A tryptophan sits on an exposed strand of PqqD, a pyrroloquinoline quinone biosynthesis protein from Actinomycetes. A 64-residue minibinder pairs its own strand with this one and lays a loop and two helices over the neighbouring surface.

Target sequence: MRYRIADDVAWVSEEDLDGGEEPTAYLTRVPKGPPILLEGSGCVVWLALDEGGTLEEVIATAAAMTGAEPDSISDDVATLVDQLVVIGVVIEE

Starting binder: PFPAAAAPYYGRRRRYRYPRFMEGYEEEEVEEFFRLMDMAVRGELTQEELQRRLEEIEERVERR

The two are predicted to dock like this:
Amino acid sequence: MRYRIADDVAWVSEEDLDGGEEPTAYLTRVPKGPPILLEGSGCVVWLALDEGGTLEEVIATAAAMTGAEPDSISDDVATLVDQLVVIGVVIEE
Amino acid sequence: PFPAAAAPYYGRRRRYRYPRFMEGYEEEEVEEFFRLMDMAVRGELTQEELQRRLEEIEERVERR
Repeated sequence: MRYRIADDVAWVSEEDLDGGEEPTAYLTRVPKGPPILLEGSGCVVWLALDEGGTLEEVIATAAAMTGAEPDSISDDVATLVDQLVVIGVVIEE
Repeated sequence: PFPAAAAPYYGRRRRYRYPRFMEGYEEEEVEEFFRLMDMAVRGELTQEELQRRLEEIEERVERR
């Protein structure tokens, strides 16, 4: 299974590259969808999904962004990715 | 023109992605849509305020 952000999603993110503040993203499906806020690790996972790939690749990307071990975050990443698929902002292929 | 000393700018990165087509939206409406999203990500609008403002644009588009 590969994952990517759906084609009908508009989104903006902001990252503090110095690490002082948590990253944030807002996303919404167009033409109609409520805005969804992802903060901190949620935004990290979203940005990893922008790169896309298998769940293992998404986990690896998120781990690299945070300096975490992949195994320490794998369950949380999988849970959020599944939720985003259910909402329809992420495509499972 | 530089906020060069205040890069993203200075230590910040923003990314934008949007659908290739926002069918029914006029150029000004697309610009306002993303301006509002950008304000929200910077903390200048709450999620509730963002939702209300985006719904107003969507209603105008639907009425046409």

All structures and effects described here come from computational prediction, and real binding may differ. Each step makes replacements in the binder and is compared with the baseline, the best design so far.

The first step combines Arg13 to Lys with Gln47 to Glu. Arg13, on the strand, pairs backbones and forms a salt bridge with target Glu15 and touches Leu17. Gln47, in the second helix, hydrogen-bonds to target Tyr26 and Pro35. Given both replacements, the variant is expected to fall far short of the baseline in binding. Lys13 keeps only the backbone bond, and Glu47 hardly reaches its partners. Either loss could be responsible.

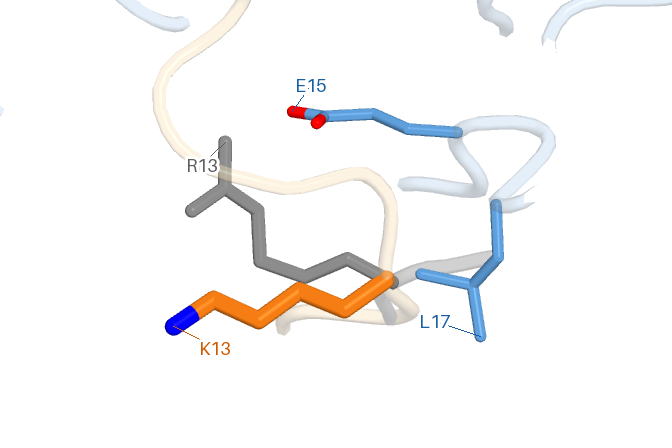
Arg13 to Lys, with the old side chain gray, the new one orange, and target Glu15 and Leu17 blue. These views use one predicted model apiece and draw its polar contacts as dashes; a bond that most other predictions lack is treated as absent in the text.

Val41 to Phe changes a first-helix residue nestled against target Val12, Ser13, Glu14, Thr24 and Ala25. The swap is predicted to leave a much weaker binder. No reliable pose emerges, suggesting that the ring is too large for this space.

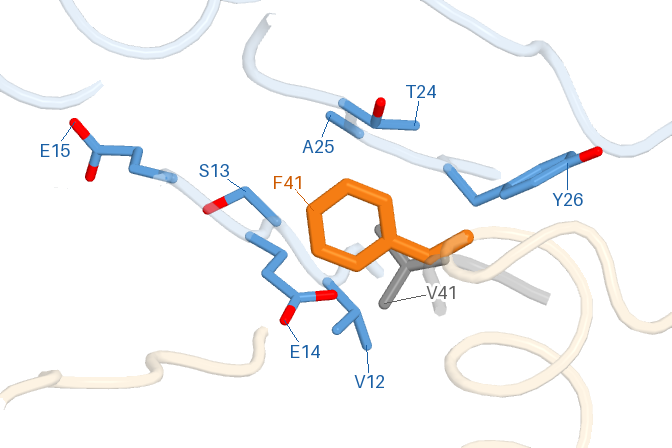
Val41 to Phe, overlaid on the earlier pose near target Val12, Thr24 and Ala25.

Tyr25 to Trp enlarges a loop residue resting on target Val30. We would expect binding on par with the baseline's. The indole only grazes Val30, and gains and losses elsewhere appear to cancel, so Tyr25 stays.

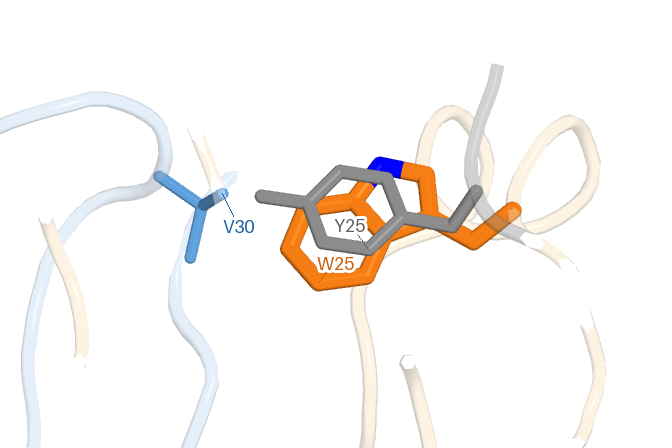
Tyr25 to Trp beside target Val30, with the old binder overlaid on the new pose.

Arg13 to Lys now comes alone, at the position contacting target Glu15 and Leu17. Predicted affinity is neither gained nor lost, and the replacement is not kept. Lysine retains the backbone bond and Leu17 contact without the salt bridge. That bridge seems dispensable, which points to Glu47 as the first step's problem.

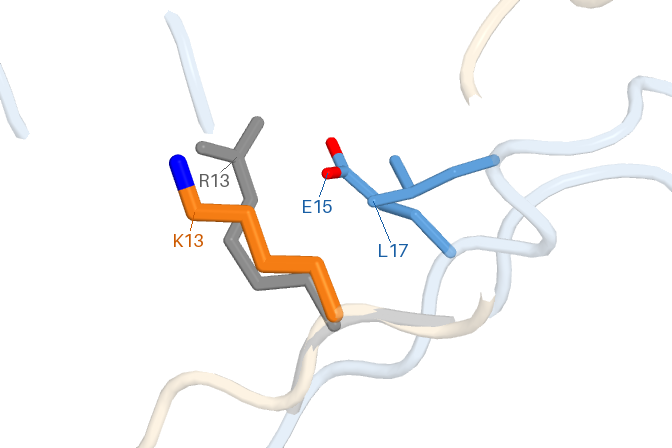
Arg13 to Lys beside target Glu15 and Leu17.

Gln47 to Pro replaces the residue bonded to target Tyr26 and Pro35. Computed affinity decreases sharply. Proline makes little contact with either, probably because it can donate a hydrogen bond from neither backbone nor side chain.

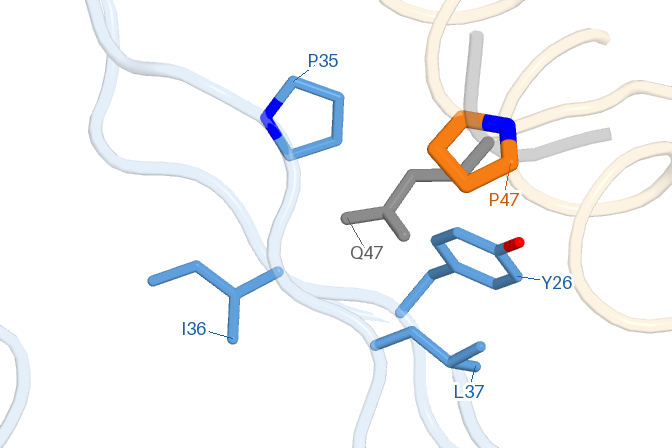
Gln47 to Pro near target Tyr26 and Pro35.

Arg14 to His alters a strand residue lying against target Glu14. Modelled binding strength seems level with the baseline, which is retained. Histidine merely brushes target Ser13 and Glu14, so the arginine's packing probably contributes little.

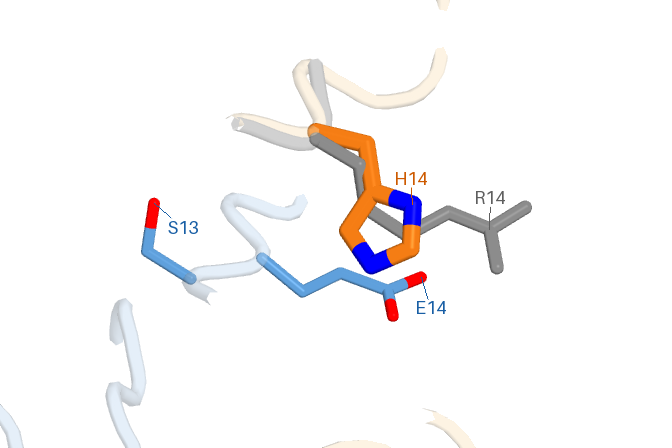
Arg14 to His beside target Ser13 and Glu14.

Met22 to Leu puts a branched side chain where the loop meets target Val30. This variant is expected to bind far less well than the baseline. Leucine still touches Val30, while binder Met37 loses target Trp11. These small changes do not readily explain so large a drop.

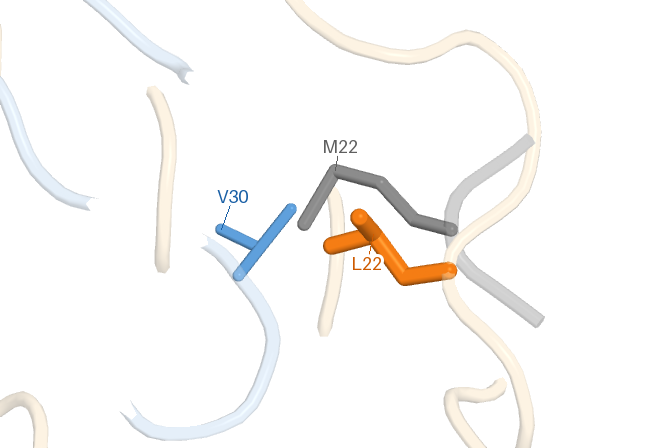
Met22 to Leu beside target Val30.

Asp38 to Met removes a first-helix charge that scarcely reaches target Val12. Swapping in methionine is predicted to weaken binding. It gains contact with target Tyr26, but amid other shifts, binder Arg15 loses target Trp11 and Leu47, and binder Met22 loses Val30. The new packing may cost more than it supplies.

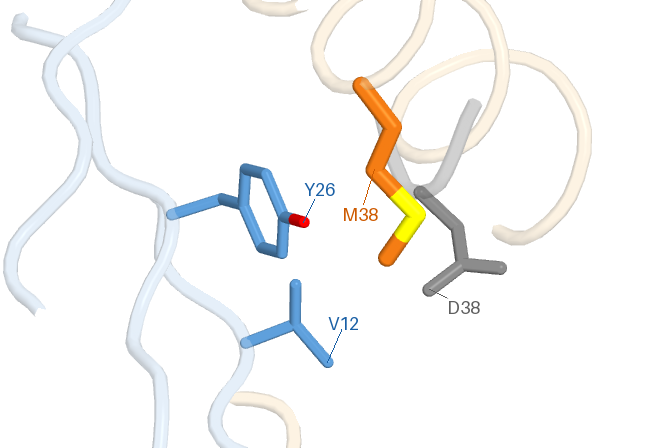
Asp38 to Met near target Val12 and Tyr26, with the old binder overlaid on the new pose.

Arg13 to Lys is next paired with Phe21 to Thr. Arg13 contacts target Glu15 and Leu17, whereas Phe21, in the loop, has no steady partner. We would expect binding to be much stronger than the baseline's. Thr21 packs against target Asp8 and hydrogen-bonds to the Val30 backbone, while binder Arg20 gains a backbone bond with target Asp7. Lys13 touches what it did when it was neutral alone, so the likely cause is threonine, whose small, polar side chain may seat the loop closer. Both replacements enter the baseline.

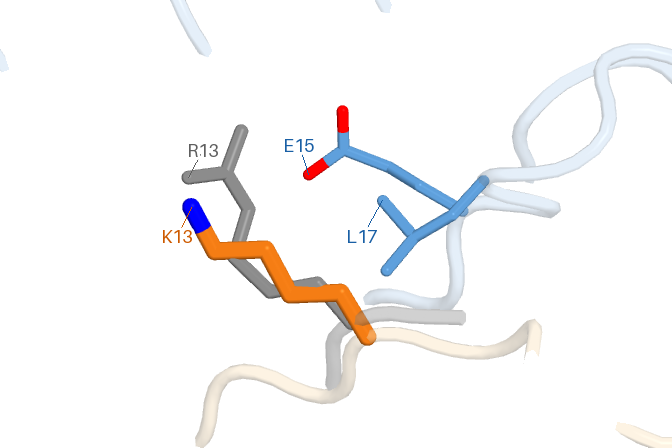
Arg13 to Lys, shown with target Glu15 and Leu17.

Gln47 to Pro is tried on this baseline, where glutamine touches target Tyr26 and Pro35 and bonds to the latter's backbone. Affinity is lost in the prediction. Proline again leaves both residues almost untouched, supporting a role for glutamine's reach and hydrogen-bond donor.

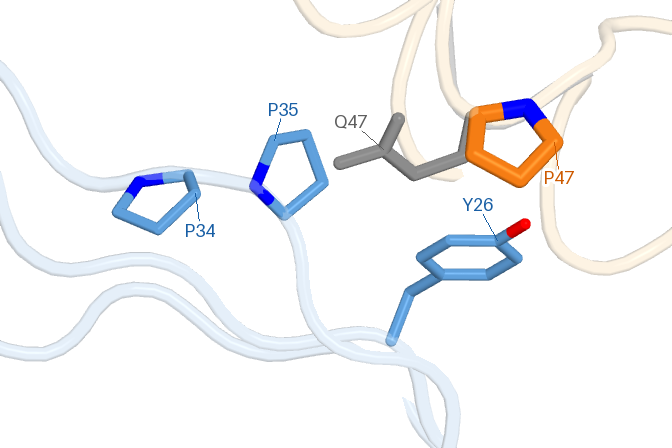
Gln47 to Pro near target Tyr26, Pro34 and Pro35.

Gly11 to Gln comes with Met37 to His. Gly11, just before the strand, pairs backbones with target Leu17. Met37, in the first helix, lies among target Trp11, Val12, Tyr26, Leu27 and Thr28. Predicted affinity decreases greatly. Gln11 loses the backbone bond, and His37 hydrogen-bonds to Thr28 but gives up Trp11 and Leu27. Lost glycine flexibility, a polar ring in a largely hydrophobic patch, or both could be responsible.

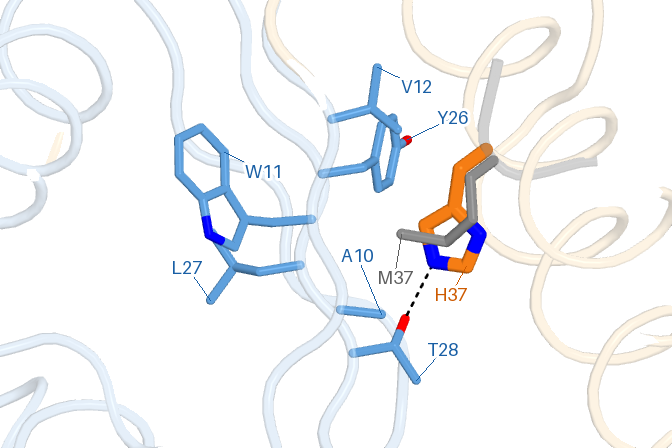
Met37 to His among target Trp11, Val12, Tyr26, Leu27 and Thr28.

Lys13 to Tyr and Glu58 to Tyr change the strand residue at target Glu15 and Leu17 and a second-helix residue on target Pro31. Computed binding strength seems level with the baseline, and neither is kept. Tyr13 adds packing against target Glu15, and Tyr58 against Val30, apparently without net benefit.

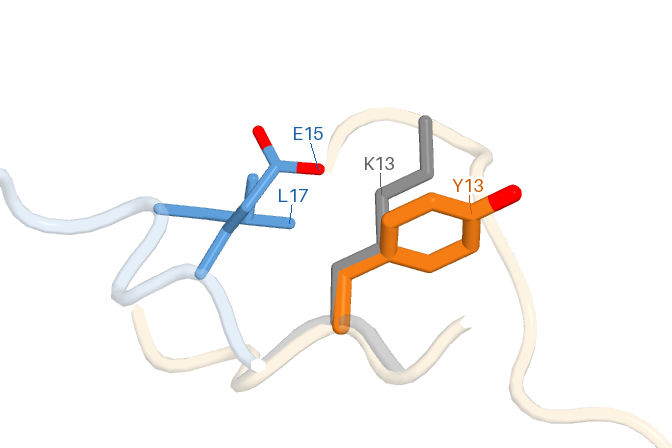
Lys13 to Tyr beside target Glu15 and Leu17.

Thr21 to Ala and Glu58 to Asp shorten the residues contacting target Asp8 and Val30, and Pro31, respectively. Given these, the variant is expected to fall short of the baseline in binding. Ala21 still packs but cannot bond to Val30, and binder Arg20 loses its bond to target Asp7. Asp58 gains a bond to the target's Lys32 backbone. The missing hydroxyl is a plausible cause, though the pair prevents a firm assignment.

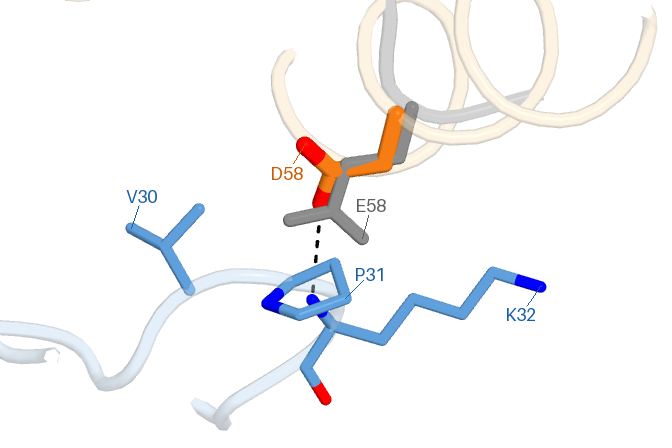
Glu58 to Asp near target Val30, Pro31 and Lys32.

Arg42 to Lys and Leu54 to Tyr alter one residue in each helix. Arg42 skims target Glu14, and Leu54 skims Thr28 and Pro35. Together they are predicted to leave a far weaker binder. The complex has no dependable pose, and the light original contacts do not explain why.

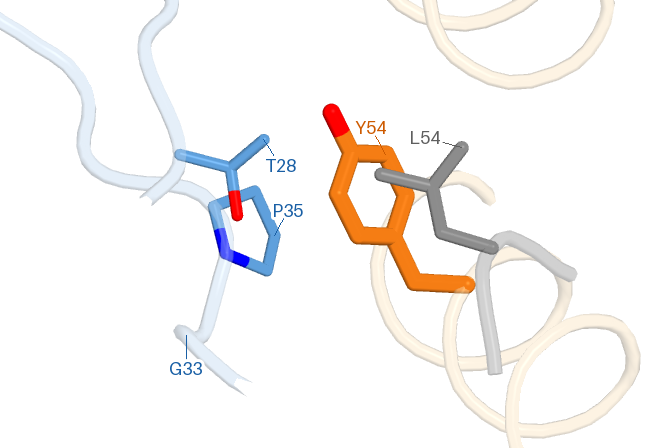
Leu54 to Tyr near target Thr28, Gly33 and Pro35.

Tyr25 to Trp returns, with the tyrosine still resting on target Val30. We would expect binding stronger than the baseline's, and Trp25 is carried forward. It simply keeps the Val30 contact, so no new partner explains the gain. Since it was neutral earlier, the loop containing Thr21 may position the larger ring better.

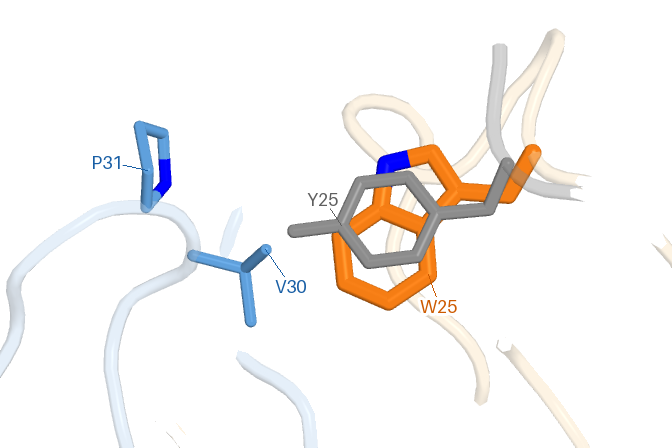
Tyr25 to Trp beside target Val30 and Pro31.

Gly11 to Lys and Pro19 to Val flank the binder's strand. Gly11 bonds to target Leu17, while Pro19 sits among target Asp8, Val9, Ala10 and Val30. Much of the predicted affinity is lost, and no trustworthy pose remains. Glycine and proline have unusual backbone preferences, so either replacement could misalign the strand.

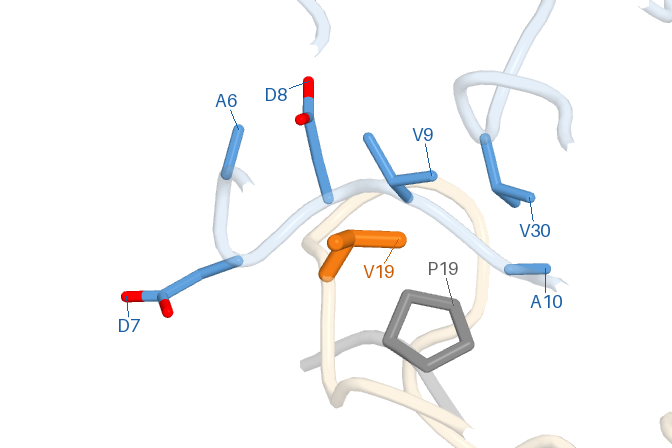
Pro19 to Val, overlaid on the earlier pose near target Asp8, Val9, Ala10 and Val30.

Pro19 to Tyr alone changes the residue in that same hollow. Computed affinity decreases steeply. The pose shifts, Tyr19 lands on target Trp11, and binder Arg15 and Arg17 lose, respectively, their packing and backbone bond with that tryptophan. The hollow seems to suit a compact ring.

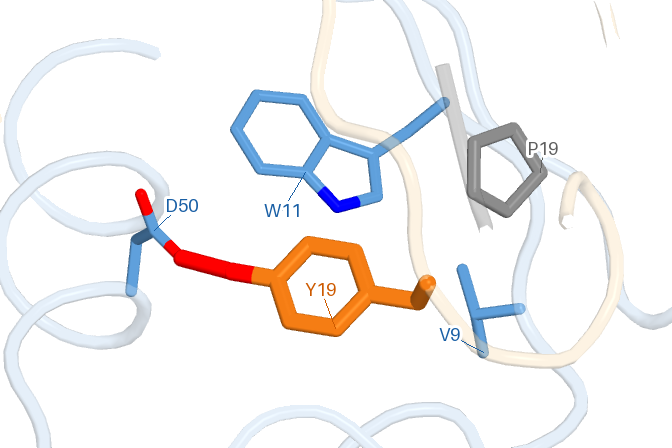
Pro19 to Tyr near target Val9, Trp11 and Asp50, with the old binder overlaid on the new pose.

Phe2 to Met changes a residue near the amino terminus with no steady target contact. Modelled binding strength seems level with the baseline, so Phe2 stays. Methionine finds no partner either, as befits a position outside the interface.

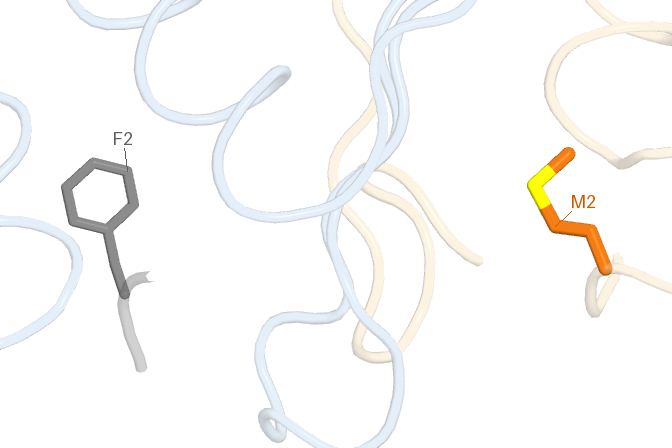
Phe2 to Met, with the old binder overlaid on the new pose and no target residue close enough to draw.

The best design carries Arg13 to Lys, Phe21 to Thr and Tyr25 to Trp, and is predicted to bind far better than the start.

Final binder: PFPAAAAPYYGRKRRYRYPRTMEGWEEEEVEEFFRLMDMAVRGELTQEELQRRLEEIEERVERR

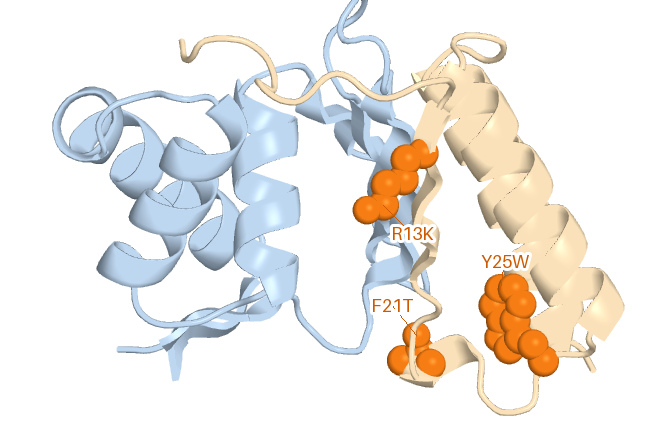
The final complex, with the target pale blue, the binder pale orange and the changed side chains as orange spheres.

The predictions favor a binder whose residues 11, 13, 15 and 17 pair backbones with target Leu17, Glu15, Ser13 and Trp11. Binder Arg15 and Arg17 cover the tryptophan and, with Arg12, meet the surrounding acidic residues, while positions 13 and 14 tolerate the other side chains tried. Around target Asp8 and Val30, the favored loop has compact Pro19, hydrogen-bonding Thr21, unbranched Met22 and, in that setting, Trp25. The helices supply hydrophobic Phe33, Met37 and a small Val41, with Gln47 donating a hydrogen bond to target Pro35.

The predictions disfavor aromatic bulk at binder positions 19 and 41, leucine at 22, methionine at 38, and proline or probably glutamate at 47. Replacing Gly11, Met37, Arg42 or Leu54 also calls for caution, although each was changed only as part of a pair.